One aspartate, in the middle of an acidic stretch of helix, had an antibody loop gathered around it, with arginine and lysine side chains reaching for its carboxylate. It belonged to our target, a phosphate transport regulator from Pasteurellaceae, of which this may be a single domain.

Here is the target sequence: MPIDRTDLLELVTQQDKLANYAKDIAGRMIGRQFKIPTEIQADFMAFVCRSLDATVQAHRVIEEMDELLETGFKGRELNLVNTMITELDKIEDDTDQMQIKLRLMLRQIEDRFNPIDVMSLYKTFEWIGVLADQAQRVGSRIELMLARS

And here is the antibody Fv we started from: VH: QVQLVQSGGEVKKPGASVKVSCKASGYTLTNYDISWVRQAPGQGLEWMGWIRQRKGIKKYAQKVQGRVSMTIDTHTSTANMELRSLRSDDTAVYYCAKDGEYIFTYSPEANEGVWGQGTTVTVSS VL: DVVMTQSPLSLPVTLGQPASISCRSSQSLQQLTGNLYLSWFQQRPGQSPRRLIYKVSNRASGVPDRFSGSGSGTDFTLKISRVEAEDVGVYYCMQLYMVILTFGGGTKVEIK

Computed backbone of the complex, before any changes:
């Protein structure tokens, strides 16, 4: 059963809303003058950037899939989409590992900070991780559609 | 010290299969990509594929797609590469390499990578 | 498919003199984030390869500072500022693009 292009666009729209919310959370943290602890700043920025990579890749996969649906399936374009989905899977797993590392690092230093600020950091990690998870789910749905074709 | 130790050399006939093992000592393989690279006699390096045990993420080189299987056994800390339907042009030294060489991870602090010692596979009639 | 072309294939050098090895990709291989994952490997006679350079210009841990990498787009260079006897071997460039790894054909460095 081919997946309707509209269903894929709805997934991307939901992901875009999550990405905007993550950016808003980061903006509110900066506006409250809450700083990411120095010990984890580099790893946190890498995690954010890698999670955004997932969003960019998911949009690219959808754009390439949209072209494939309009022009018919061809071997090179199908292979390109499959390769892009493998990259997306790698990005999502990278973000999973980065989040685990961040949580372990924060746990070692969390006693030095206000408990509400610590809880806000853990929720921020979770929200950013969900962004990468949603991007990967787009890839999984497309992969299933390609297997049926 | 972290090391990758590979299984011994093998002589095979065309049409057979070979399984090359790569055992890690000093760490587990769960969180790393393992790449397989071969080198035919007098030739350069040729990538065969990589595997990440987490979530079973892997990619095989197109030339060997359909004939190769890569797995990681975390209980024994051993990566395995099986190549089926051997041909004479599969004669080569086969290397495993641990992630940490930037070929397999997005990390600005990636550590120096580790390569196994190589396993010679000879395919002859 | 991406092809990585190295030149020269053989590079005889005099001890203490500079050496330069070129690598060209058939396509510009910039990642979606702008990163270029181009590495240089050294394989000494009878040994496994070892990484010298990652991400175009960064030296791997324990690599002497006489090794440097540069380049952009499709053209990349490995330089050895002063060749030493231990630098004999075959040098490979390698590009990671879209989870696919591609090696160059190699450059054999020999002492004259």

Every structure and binding effect here, however believable, was computed rather than measured. Numbering runs sequentially along each chain; H: and L: mark the antibody's heavy and light chains, and residues without a prefix are the target's.

That aspartate was Asp93. From CDR-H2, H:Arg52, H:Arg54 and H:Lys55 formed salt bridges to it and, between them, to Glu92, Asp94 and Asp96. H:Trp50 lay against Lys90, and CDR-L3 covered Met84, Thr86 and Glu87. On a neighbouring helix, H:Tyr106 reached Arg50, while CDR-L1 met Asp53, Val56, Gln57 and Arg60. This design was our first running best.

We began with H:R52Y + L:Q31N + L:V99P, and predicted affinity was far lower. H:Arg52 had paired with Asp93 and Asp94, L:Gln31 had grazed Glu87, and L:Val99 had rested on Thr86 and Glu87. The mutant could not be placed reliably on the target. Losing a positive charge beside the aspartates was a plausible cause, but the proline might also have distorted CDR-L3, and we could not separate the effects.

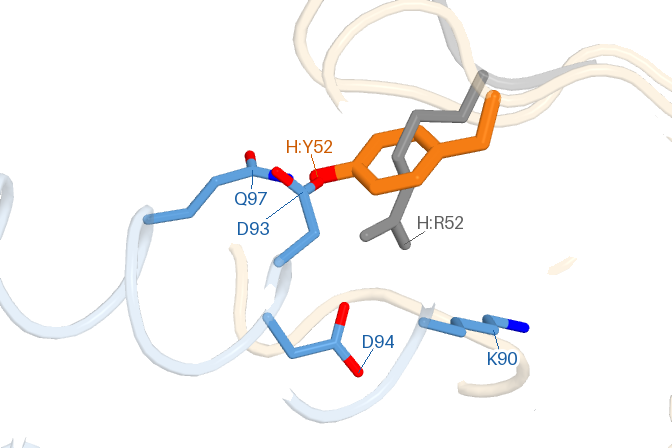
H:R52Y, laid onto the earlier pose, beside Lys90, Asp93, Asp94 and Gln97, with the old side chain gray, the new one orange and target residues blue. Dashes in these pictures mark polar contacts in a single prediction; the text counts only contacts that most of the models share.

H:I57D was predicted to diminish binding sharply. This CDR-H2 isoleucine had lain against Asp89 and Asp93. The mutant gave no trustworthy pose, but a carboxylate placed between those acids would probably have been repelled.

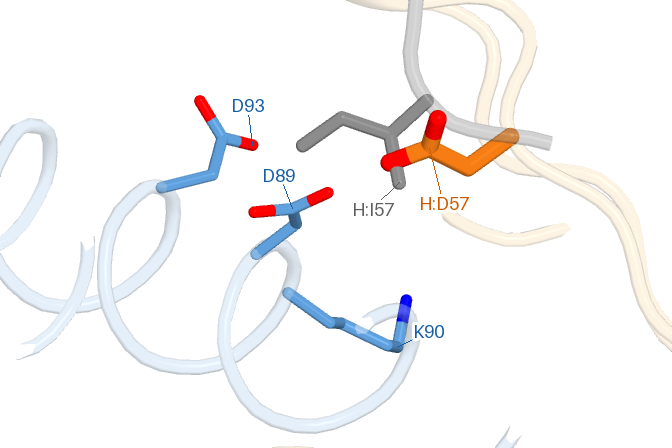
H:I57D with the target's Asp89, Lys90 and Asp93.

With L:I100F, in CDR-L3, predicted binding was reduced. The isoleucine had only brushed Thr83, and where the phenylalanine would sit remained uncertain. Perhaps the ring was too bulky, though so faint a contact explained little. The starting design remained the running best.

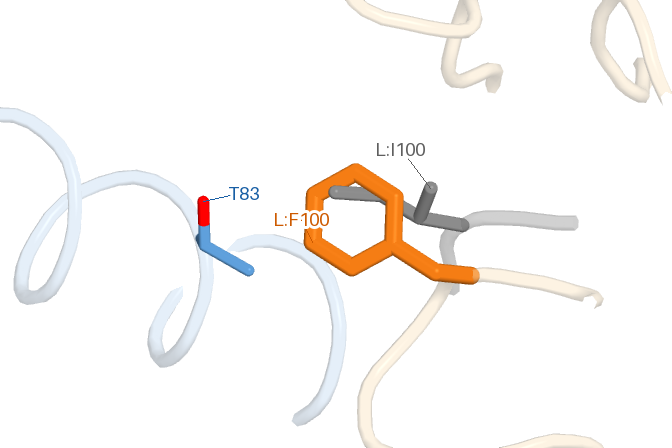
L:I100F near the target's Thr83.

Next came H:T105P, in CDR-H3, and predicted affinity increased. Neither threonine nor proline held a lasting contact with the target here. Elsewhere, H:Lys59 settled against Thr83, and L:Thr33 eased away from Asp53. Proline restricts the backbone, so it may have favored a useful loop shape, but the contacts alone gave no clear reason. This mutant became the running best.

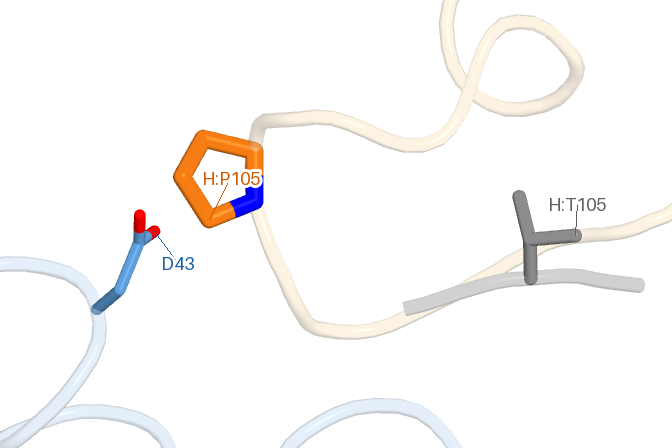
H:T105P and the target's Asp43, with the old binder laid onto the new pose.

On that background, H:P108T + L:T33S + L:M98L was predicted to boost binding. H:Thr108 came within light reach of Ala42, Asp43 and Lys101, where the proline had made no consistent contact. L:Ser33 skimmed Asp53, as the threonine had. L:Leu98 gave up the methionine's packing on Met84 for glancing contacts with Gln57, Leu80, Thr83 and Glu87. Meanwhile H:Tyr106 gained packing against Ala46 and Cys49, and L:Leu32 lost Val56. Better seating of the tyrosine ring may have helped, although no single mutation could take the credit. All three were carried forward.

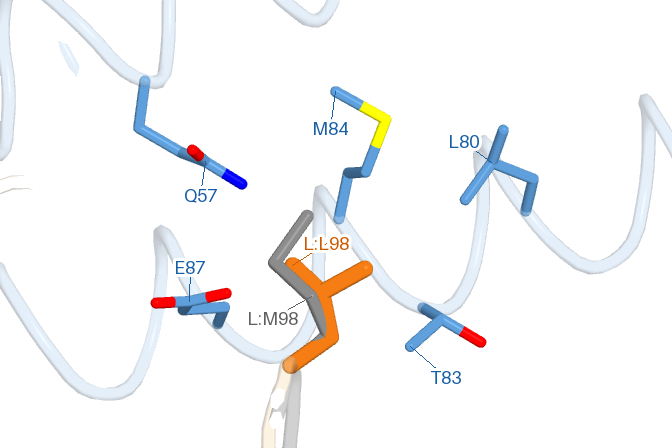
L:M98L among Gln57, Leu80, Thr83, Met84 and Glu87.

L:L32M left predicted binding essentially unchanged. In CDR-L1, the leucine had leaned on Gln57 and Arg60, and the methionine leaned on Val56 instead. One patch of packing had apparently been traded for a comparable one, and the running best kept its leucine.

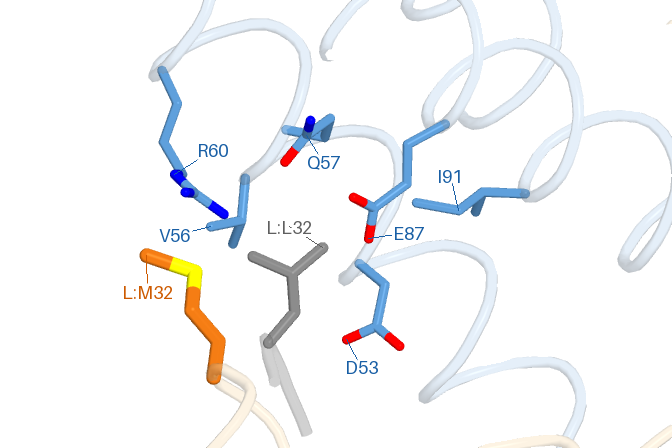
L:L32M with target residues including Val56, Gln57 and Arg60.

For H:K55V + H:Y102L + H:Y106N, predicted affinity decreased. H:Lys55 had formed salt bridges with Glu92, Asp93 and Asp96; the antibody now adopted a different pose, with the valine against Leu52. H:Tyr106 had covered Ala46, Cys49 and Arg50 and hydrogen-bonded to Asp53, whereas the asparagine found no stable partner. Neither H:Tyr102 nor its replacement engaged the target steadily. Anchors on both helices had gone at once, and either loss might have mattered. The mutant was dropped.

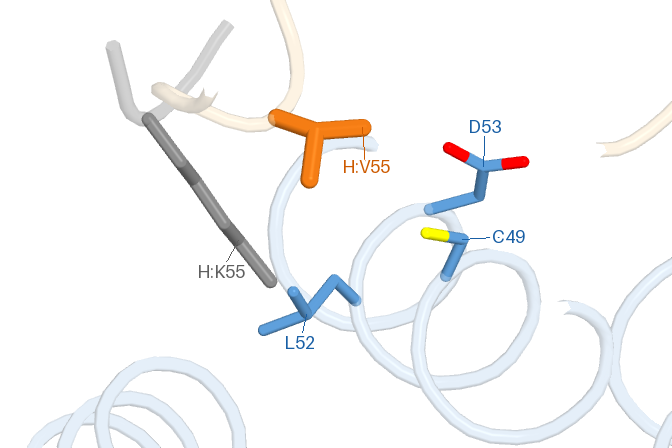
H:K55V with Cys49, Leu52 and Asp53, the old binder laid onto the new pose.

After the charge reversal H:E109K, predicted affinity was about the same. The CDR-H3 glutamate had formed a salt bridge with Lys101, and the lysine had no regular contact. That bridge at the rim evidently contributed little, perhaps because water competes well for exposed charges. The glutamate stayed.

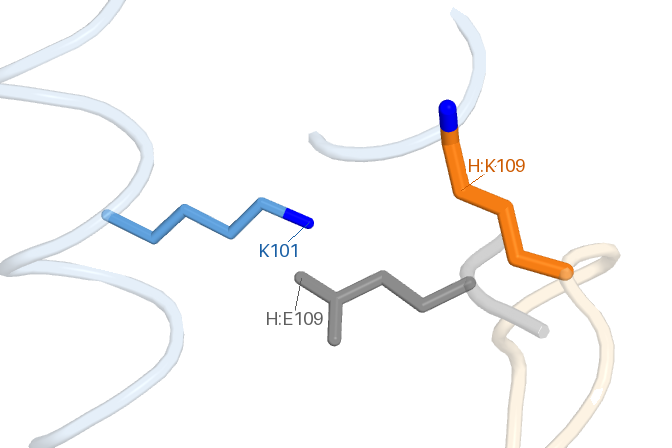
H:E109K and the target's Lys101.

Back in CDR-L1, L:L32V made no appreciable difference to predicted binding. Valine kept Gln57 and Arg60 and added Asp53 and Val56. The backbone of H:Tyr102 also gained a hydrogen bond to Lys90, and L:Leu98 met Met84. So a richer set of contacts did not guarantee a better prediction, and the running best stood.

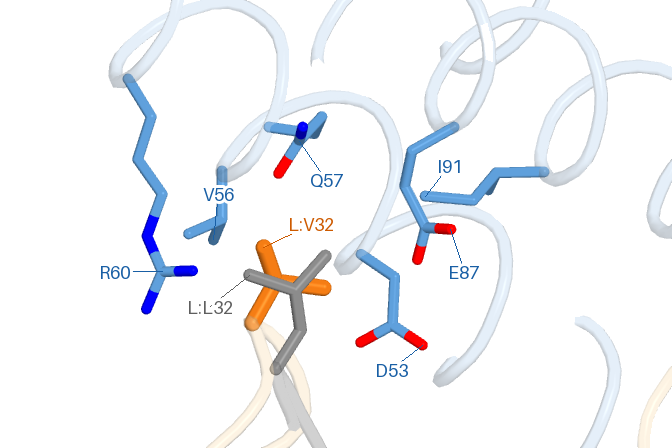
L:L32V with target residues including Asp53, Val56, Gln57 and Arg60.

Predicted affinity held roughly level with H:R54T. The arginine had lain along Asp93 and Gln97, with a salt bridge to the aspartate. Threonine offered Asp93 a hydrogen bond instead, while L:Leu32 picked up Val56 and L:Leu98 picked up Met84. These may have made up for the missing charge. The mutation was not retained.

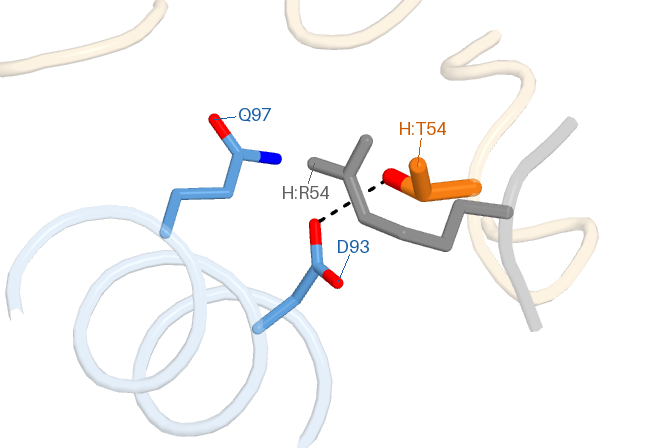
H:R54T beside Asp93 and Gln97.

With L:S33A, predicted binding was effectively unchanged. Serine and alanine both made only marginal contact with Asp53, and L:Leu32 regained Val56. The hydroxyl seemed dispensable on this background, though the running best kept it.

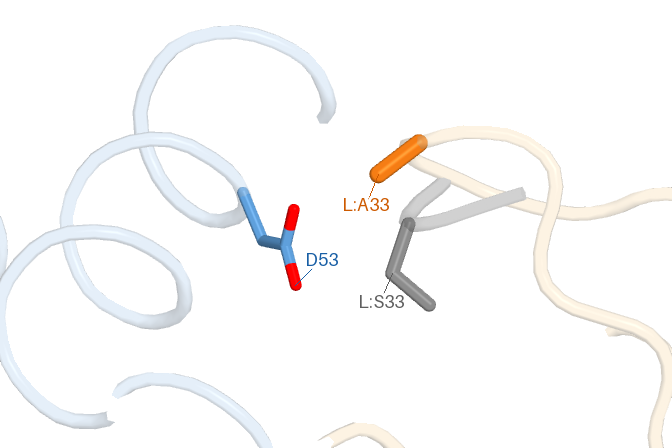
L:S33A next to the target's Asp53.

The mutant H:K59F + H:I103L + H:P105M had a much lower predicted affinity. H:Lys59 had hydrogen-bonded to Thr83, which the phenylalanine could only rest against. H:Leu103 still met Lys90 and H:Met105 still met Arg50, like their predecessors. H:Phe104 lost its contact with Asp94, while L:Leu32 gained Val56. The missing hydrogen bond and the loss of the proline's rigidity were both reasonable suspects, but neither was tested alone. None of these mutations was kept.

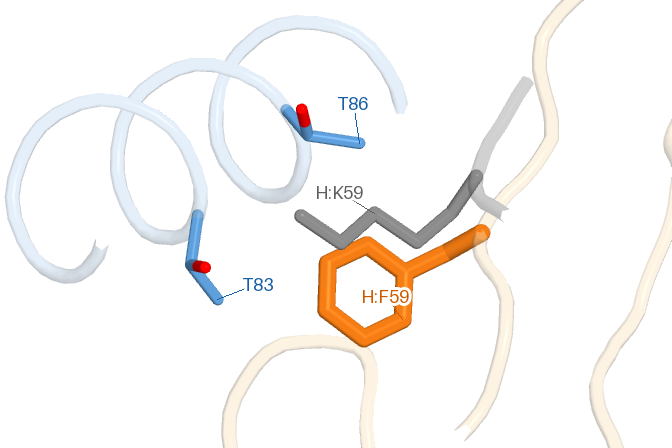
H:K59F with the target's Thr83 and Thr86.

When we came to H:F104N, predicted binding was improved. The phenylalanine, in CDR-H3, had pressed against Asp94; the asparagine reached both Asp94 and Met98. The light chain also gained packing, with L:Leu32 on Val56, L:Leu98 on Glu87 and L:Ile100 on Thr83. A small polar amide was plausibly a better neighbour for a carboxylate than a nonpolar ring, and may have let the Fv settle more closely. This became the running best.

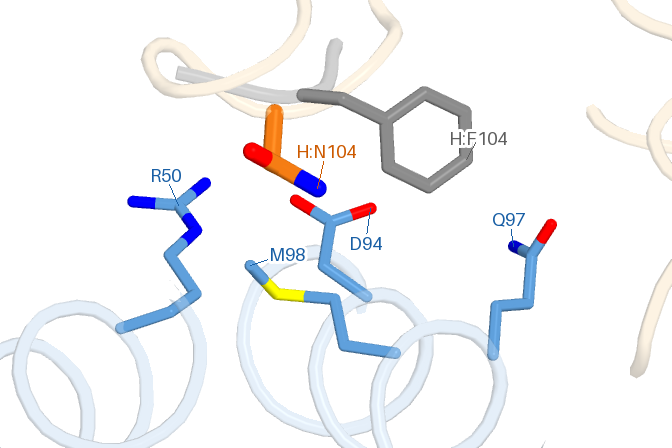
H:F104N among Arg50, Asp94, Gln97 and Met98.

H:R52K was predicted to diminish binding greatly. Like the arginine, the lysine bridged to Asp93 and Asp94, but it also lay against Lys90, bringing positive charges close together. Its neighbours loosened around Asp93: H:Arg54 and H:Ile57 lost their packing there, and H:Lys55 lost its salt bridge to it, although H:Arg54 gained one to Asp96. Charge alone was apparently insufficient, and arginine's broad guanidinium group may have organized the whole loop. The arginine stayed.

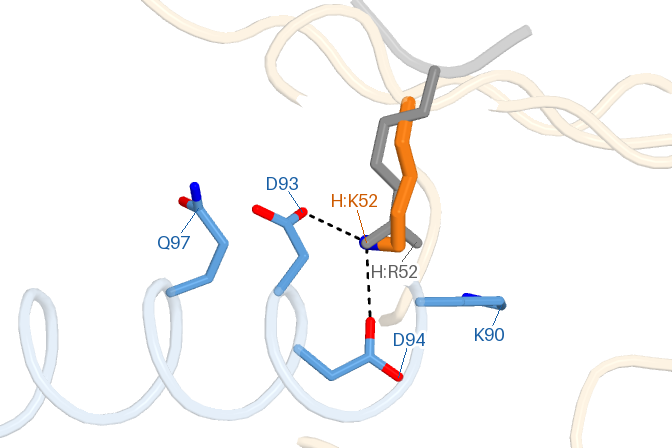
H:R52K with Lys90, Asp93, Asp94 and Gln97.

With H:R54Q, predicted affinity was lower. The arginine's salt bridge and packing gave way to faint contacts with Asp93 and Gln97, while the backbone of H:Tyr102 gained a hydrogen bond to Lys90. Recall that threonine, also uncharged, had been tolerated here, albeit on an earlier background. The likelier requirement was therefore a direct polar bond to Asp93, which threonine made and glutamine did not.

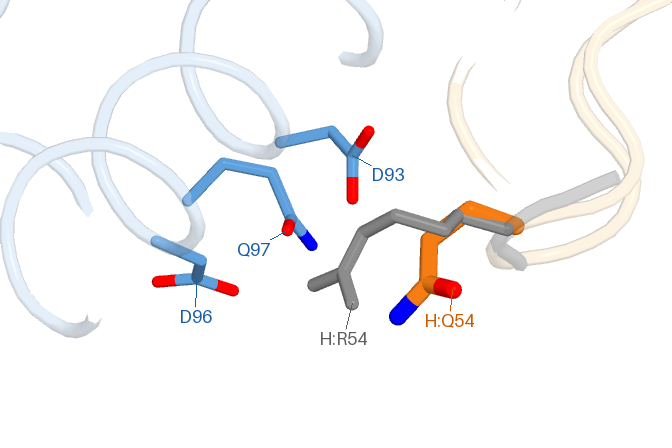
H:R54Q beside Asp93, Asp96 and Gln97.

The best design overall thus carried H:F104N + H:T105P + H:P108T + L:T33S + L:M98L. Its predicted affinity was far higher than that of the start, with moderate confidence in the modelled interface.

Here is its sequence: VH: QVQLVQSGGEVKKPGASVKVSCKASGYTLTNYDISWVRQAPGQGLEWMGWIRQRKGIKKYAQKVQGRVSMTIDTHTSTANMELRSLRSDDTAVYYCAKDGEYINPYSTEANEGVWGQGTTVTVSS VL: DVVMTQSPLSLPVTLGQPASISCRSSQSLQQLSGNLYLSWFQQRPGQSPRRLIYKVSNRASGVPDRFSGSGSGTDFTLKISRVEAEDVGVYYCMQLYLVILTFGGGTKVEIK

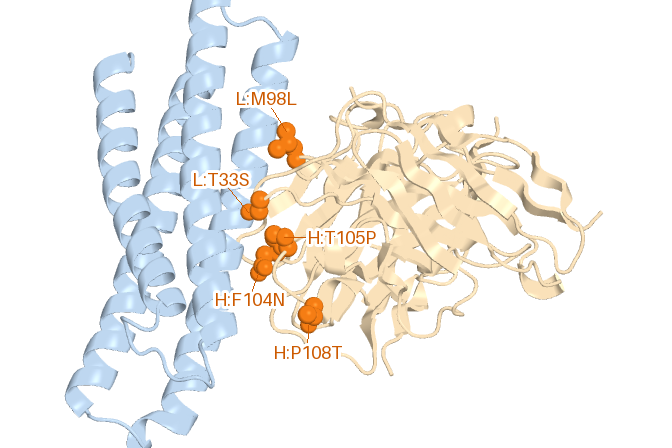
The final complex, with the target pale blue, the binder pale orange and side chains that differ from the start as orange spheres.

So what did this target want from a binder? Above all, the predictions favored a positively charged CDR-H2 around Asp93: arginine specifically at H:52, and a side chain able to bond to the aspartate at H:54. H:Lys55 among the acids, H:Lys59 on Thr83 and H:Tyr106 on the neighbouring helix also looked worth keeping, though they were changed only in combinations. H:Trp50 on Lys90 and H:Asn31 on Gln97 belonged to the final interface but went untested.

In CDR-H3, the predictions preferred a small polar asparagine at H:104 and proline at H:105. CDR-L1 was more forgiving, accepting leucine, methionine or valine at L:32 and serine or alanine at L:33, while CDR-L3 laid aliphatic side chains over Thr83, Thr86 and Glu87. What the predictions argued against was an acid at H:57, a bulky ring at L:100, and any change, however conservative it looked, that loosened the contacts around Asp93.